The binder covers a surface of the damage-inducible protein DinB, from a Gemmatimonadota bacterium, where a cluster of histidines lies alongside a charged loop and a hydrophobic patch.

Target sequence: MSLSAHLIAQLDAELDASKRVIERIPESMYAWQPHDKSFKALDLATHVANLISWGAMILTTEDLDFASEEMQNWKPPTADTAGEVLQLLEQNGAQVRGILGSMSDEDLETSWTMRMGEQIYSSDPRHFAFARWVLAHQAHHRGQLTVYLRLRDVPVPGIFGPSADETEM

Starting minibinder, 80 residues: GRFRDFLREFDEVAQRLYDDDAVSDEEMAELLEREAYRLAEEAAAEDDDDDDDDANETFNYFLEPAMMIIDALLRRRRRR

Co-folded model of the target and the binder:
Amino acid sequence: MSLSAHLIAQLDAELDASKRVIERIPESMYAWQPHDKSFKALDLATHVANLISWGAMILTTEDLDFASEEMQNWKPPTADTAGEVLQLLEQNGAQVRGILGSMSDEDLETSWTMRMGEQIYSSDPRHFAFARWVLAHQAHHRGQLTVYLRLRDVPVPGIFGPSADETEM
Amino acid sequence: GRFRDFLREFDEVAQRLYDDDAVSDEEMAELLEREAYRLAEEAAAEDDDDDDDDANETFNYFLEPAMMIIDALLRRRRRR
């Protein structure tokens, strides 16, 4: 199996899992947060969807420079509804899947660098950076979001097996 | 802007701790996490007028890249 085929399979599984969690968020939860230092629920869901778009950056650039003008002007995406978040997730997923499908093992073995000007924080193969900063990172936040659902008495979907609310996956 | 200033200030502390051989990986991670939280709280406080939503957004979105930097530096240091 090529690296791209492996990553596409993982991406598709993650997109499905995140879709099933995000679609549970009722409007009454959008502005709710469990703590002052936590994301609000809709913002957290938007962050999950936006992290997929970081895949396009990792796969098509050589680095992320935190000192760059792009980072200076960067703003987090916003969405007004869970439905808009789901559209963002789908659009970002389709974009990244298309990019992965065009990439060879050599492309995915090419280093991607995270830095602040000349100070290098990391330089890893793109496949590693994608798996860590896109797939694992968004899954981390999806896990947080399932706790939000539980705290608000919203049924939690079964993702890696049954949940207390859902015994069939 | 403020995001750039936050990251530069955090990076200065991160480089000092990264270069200090007397600081263990675990100590570096703990100190950098505390510093990231402190700086994110300061940035959030500067956004505060009467709208807690702006402060919360600043705190969470500033904290994320700091945590990514900590992770990257820990992995790099363990390879030394």

Binder helix 3 makes most of the contacts, reaching the target's D36–K40 loop, its histidines H47, H137 and H141, and its aromatics W54, F66 and W133. Binder helix 1 rests against target F66, M71 and the strand residues M116, Q119 and Y121. All structures and binding effects here are computed, and none has been tested experimentally. Each mutant is built on and compared with the template, the best binder so far.

The first mutation is Q15M, at a helix 1 glutamine that lies against target Q119. Our model suggests that it enhances recognition of the target, and the mutant becomes the template. Methionine touches the same residue, while binder L7 loses contact with target M116, so the contacts do not explain the gain.

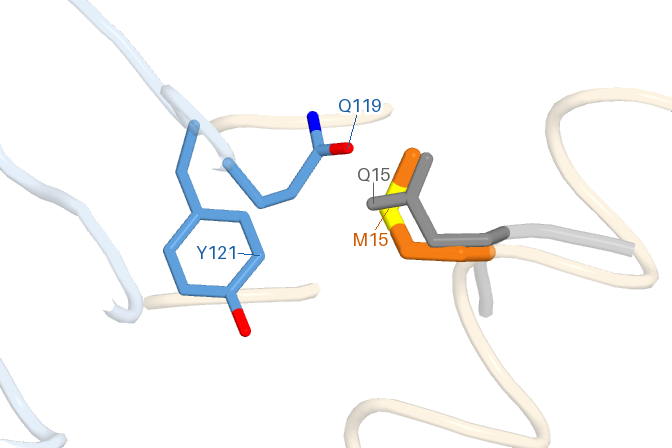
Q15M beside target Q119 and Y121, with the old side chain in gray, the new one in orange and target residues in blue. Here and below, any dashes link polar atoms that lie close in one sampled model; a bond that most other predictions lack is treated as absent in the text.

Y61N replaces a helix 3 tyrosine nestled among target F39, H47, W74 and P76. Following this mutation, the binder is predicted to bind about as strongly as before, and the template is kept. Asparagine reaches only target P76, while binder L7 regains target M116. The ring appears more dispensable than its contacts suggest.

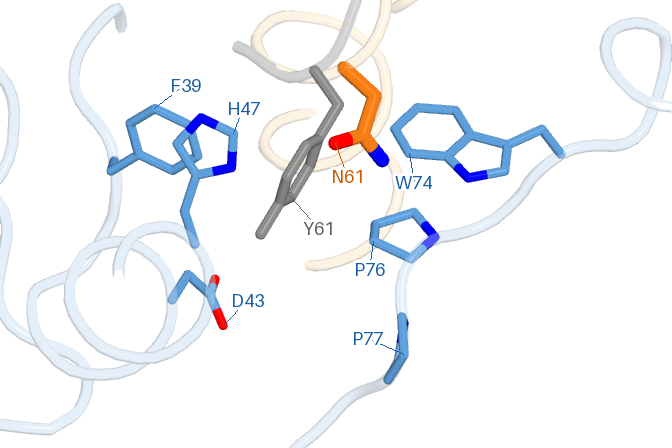
Y61N among target F39, H47, W74 and P76.

R4M+D11H+E57R changes three sites: binder R4 touches target Q72, D11 touches target M116 and hydrogen-bonds to Y121, and E57 rests on target P76. The combination seems to help predicted binding and becomes the template. M4 adds contact with target A67, and H11 keeps the hydrogen bond while packing against target M116, Q119 and Y121. R57 touches target T78 and forms a salt bridge with target D43. Better charge pairing and broader packing may both contribute, but no single mutation can be credited.

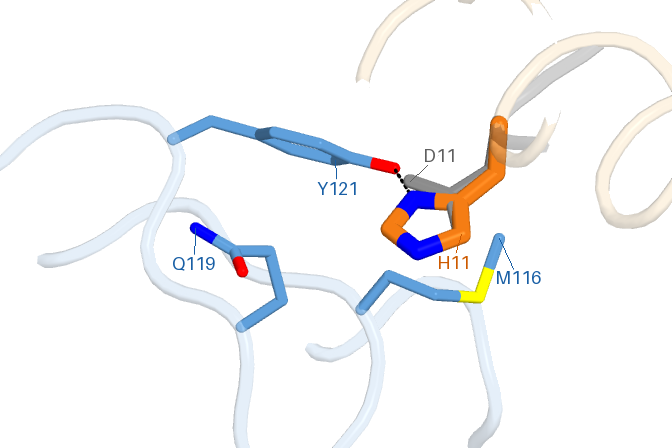
D11H beside target M116, Q119 and Y121.

R57V+F59D+P65L replaces that arginine, a phenylalanine lying along target K37, and a proline touching target F66. Our model suggests that the set hinders recognition, so it is dropped. V57 touches target D43 and P76 without a salt bridge, D59 finds no stable partner, and L65 only grazes target F66 and M71. The lost charge pair and loop packing are plausible causes, though they cannot be separated.

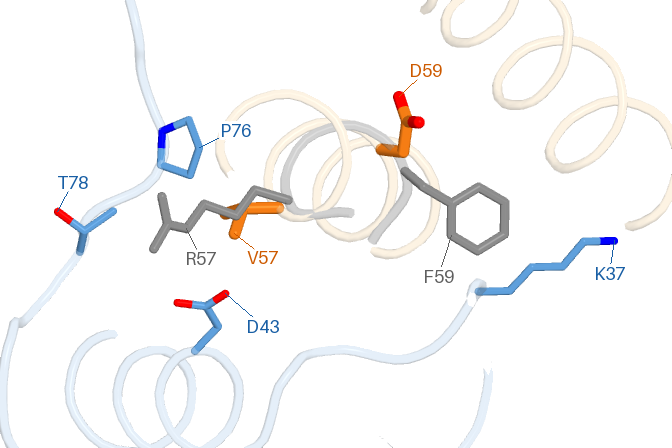
R57V and F59D with target K37, D43, P76 and T78.

Y61K+E64D+L73I alters the tyrosine at 61, a glutamate hydrogen-bonded to the target's histidine cluster, and a leucine against target Y121. With these mutations the binder is expected to bind far more weakly, and the template stands. K61 touches target W74 and bonds to its backbone, but loses the tyrosine's other partners. The shorter D64 keeps the histidine bonds without packing against target H47, and I73 still meets target Y121. This mutant alone cannot apportion the loss.

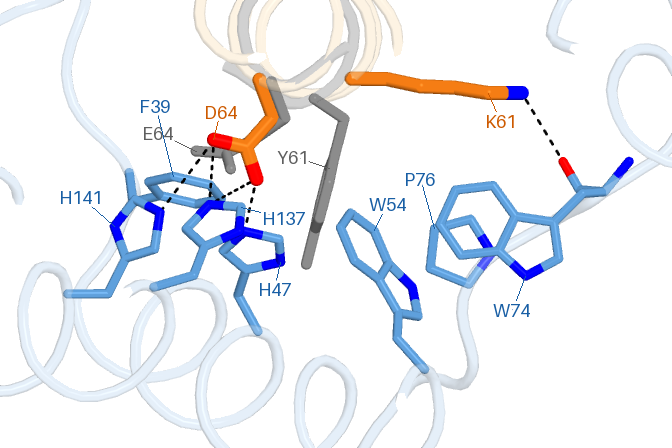
E64D and Y61K with target F39, H47, W74, H137 and H141.

Y61K alone replaces the ring that contacts target F39, H47, W74, P76 and P77. It seems to hurt modeled binding and is not kept. Lysine bonds to the backbone of target W74 and touches only W74 and P76. Since asparagine is tolerated, the likely problem is a positive charge in largely nonpolar surroundings. The loss is smaller than in the triple mutant, suggesting that E64D, L73I or both add a cost there.

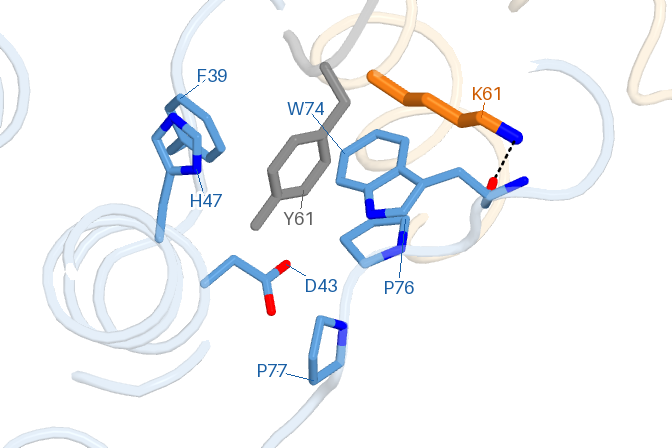
Y61K among target F39, H47, W74, P76 and P77.

H11Y+Y61H+L73W changes the same tyrosine along with two binder residues that both touch target Y121. Our model suggests that this greatly hinders recognition, and the template is unchanged. The mutant cannot be placed reliably on the target, so its contacts are unknown. Crowding from two larger rings near target Y121 is one possibility.

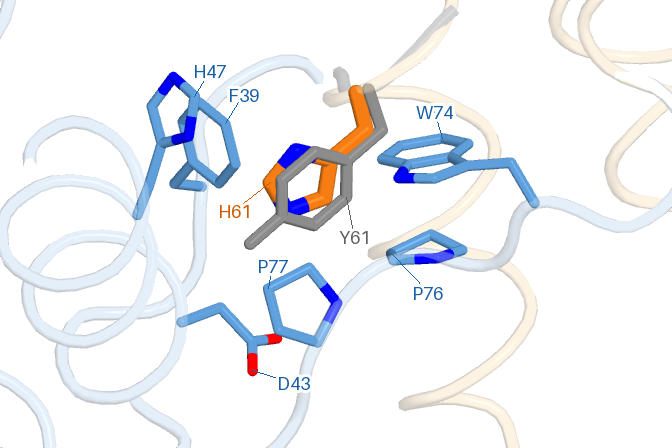
Y61H with target F39, H47, W74 and P76.

E41D shortens a helix 2 glutamate that forms a salt bridge with target K37. Following the change, predicted binding is about as strong as before, and the template keeps E41. Aspartate makes the same bridge, so either length of acid seems to serve.

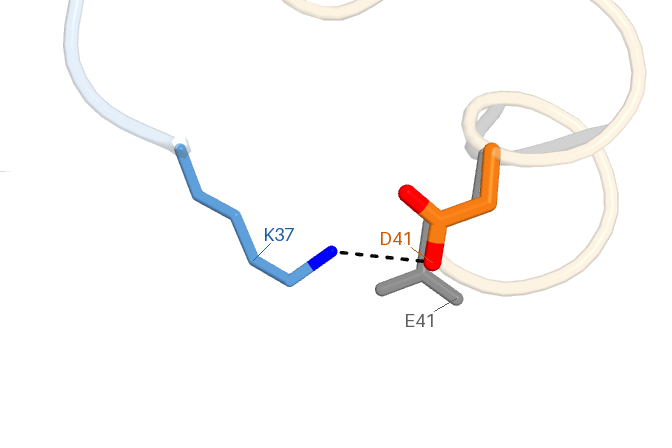
E41D beside target K37.

E64Y puts an aromatic ring in place of the glutamate bonded to target H47, H137 and H141. It seems to hurt computed binding severely and is discarded. Tyrosine lies against target H47 but makes none of those hydrogen bonds. A compact carboxylate can accept bonds from several directions, which a bulky phenol probably cannot match here.

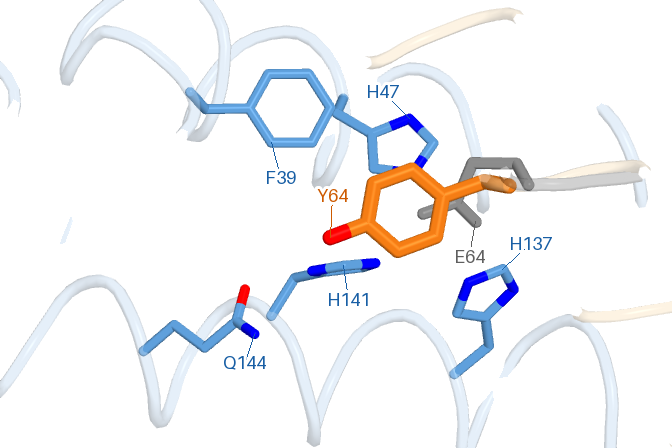
E64Y with target F39, H47, H137 and H141.

E64R reverses the charge of the same histidine-bound glutamate. Our model suggests that it hinders recognition, so E64 stays. Arginine packs against target F39, H47 and H141, again without the hydrogen bonds. Their loss is the likely cost shared with tyrosine, although the predicted penalty is less severe for the more flexible arginine.

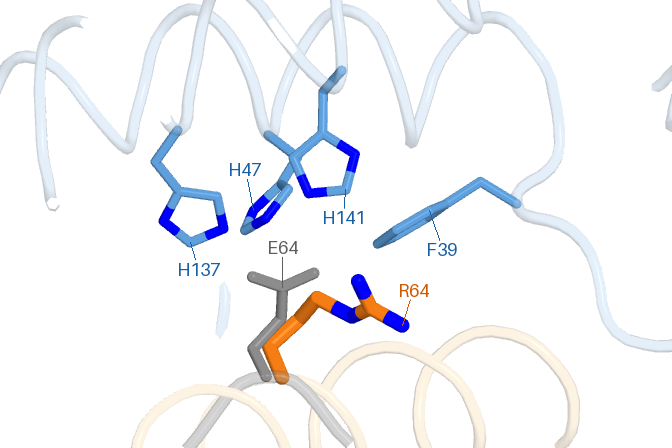
E64R with target F39, H47, H137 and H141.

R8E reverses a charge on helix 1, where the arginine only brushes target Q72 and M116. The mutant is predicted to bind about as strongly as the template and is not carried forward. Glutamate just grazes target M116, suggesting that this position is too peripheral for its charge to matter much.

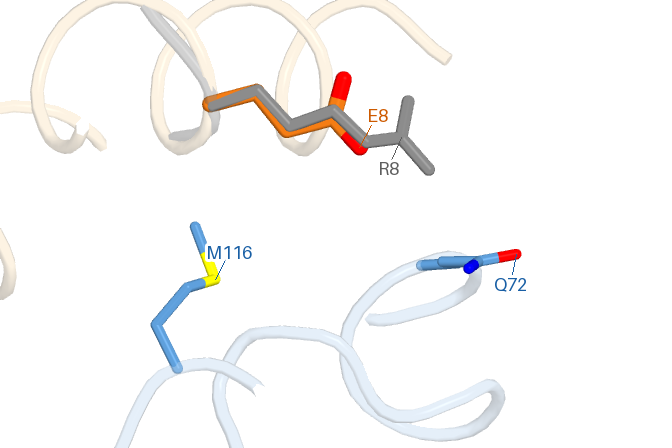
R8E near target Q72 and M116.

N60L replaces a helix 3 asparagine that bonds to the backbone of target S38 and touches F39. It seems to hurt predicted binding and is set aside. Leucine contacts both target residues, but its side chain cannot form the hydrogen bond, and packing apparently does not compensate.

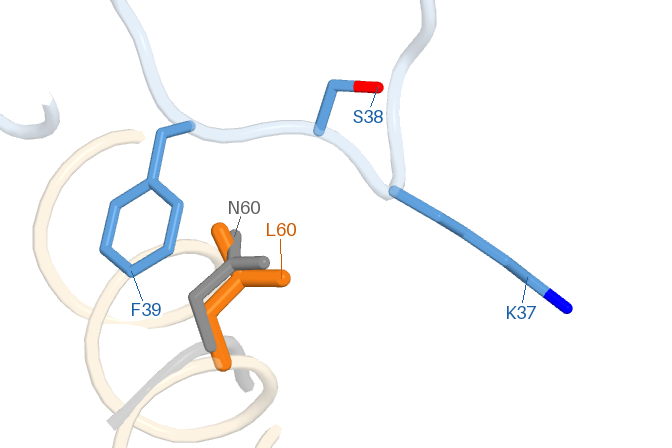
N60L beside target K37, S38 and F39.

L73P puts proline in place of the helix 3 leucine resting on target Y121. Our model suggests that recognition is greatly impaired, and the template retains L73. No reliable bound arrangement emerges. Proline lacks the backbone NH needed within a helix, so it may distort the binder's main contact helix.

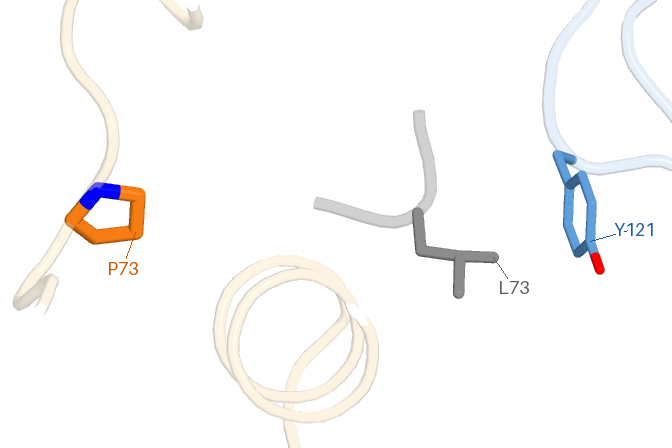
L73P, laid onto the template's pose, beside target Y121.

N60P again replaces the asparagine that bonds to the backbone of target S38. Following this mutation, the binder is expected to bind more weakly, so N60 stays. Proline touches target K37, S38 and F39, while binder F3 and M4 lose contact with target W74 and A67, respectively. As with leucine, the missing hydrogen bond is a likely cause, perhaps compounded by helix strain.

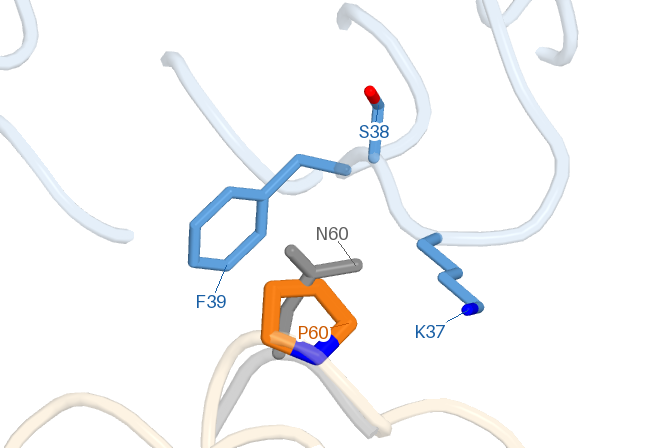
N60P beside target K37, S38 and F39.

P65F replaces the helix 3 proline whose only target partner is F66. It seems to help modeled binding, and the mutant becomes the template. Phenylalanine reaches target W54, F66, M71 and W74. Helix 1 contacts also shift, with binder G1 now hydrogen-bonding to target Q72. The ring probably fills a hydrophobic hollow, and removing proline may also steady the helix. Leucine makes little contact here, though it appears only alongside other mutations.

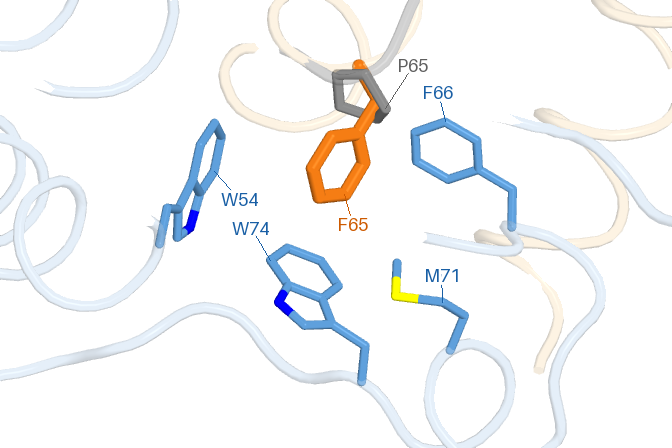
P65F among target W54, F66, M71 and W74.

The best design overall carries R4M+D11H+Q15M+E57R+P65F. It is predicted to bind far better than the starting binder, and its interface is modeled with confidence.

Final sequence: GRFMDFLREFHEVAMRLYDDDAVSDEEMAELLEREAYRLAEEAAAEDDDDDDDDANRTFNYFLEFAMMIIDALLRRRRRR

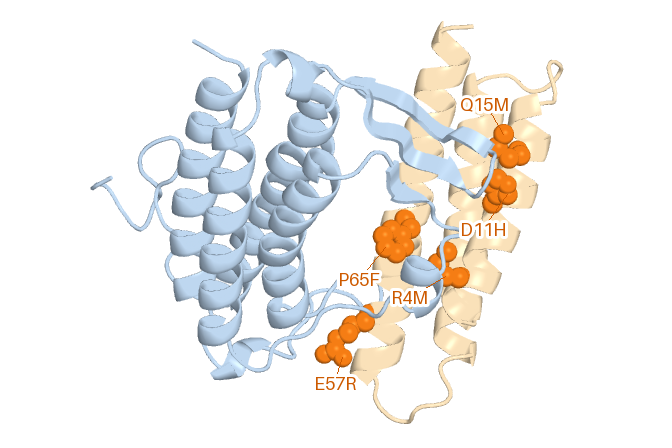
The final complex, with the target in pale blue, the binder in pale orange and the side chains that differ from the start as orange spheres.

Against this target, the predictions favor an intact helix 3 with glutamate at 64 for the target's histidine cluster, asparagine at 60 for the backbone of target S38, and phenylalanine at 65 for the hydrophobic patch. They also favor methionine at 15 and, as a group, methionine at 4, histidine at 11 and arginine at 57, opposite target D43. Binder position 61 accepts tyrosine or asparagine, 41 either acid, and 8 either charge. The predictions argue against tyrosine or arginine at 64, leucine or proline at 60, lysine at 61 and proline at 73.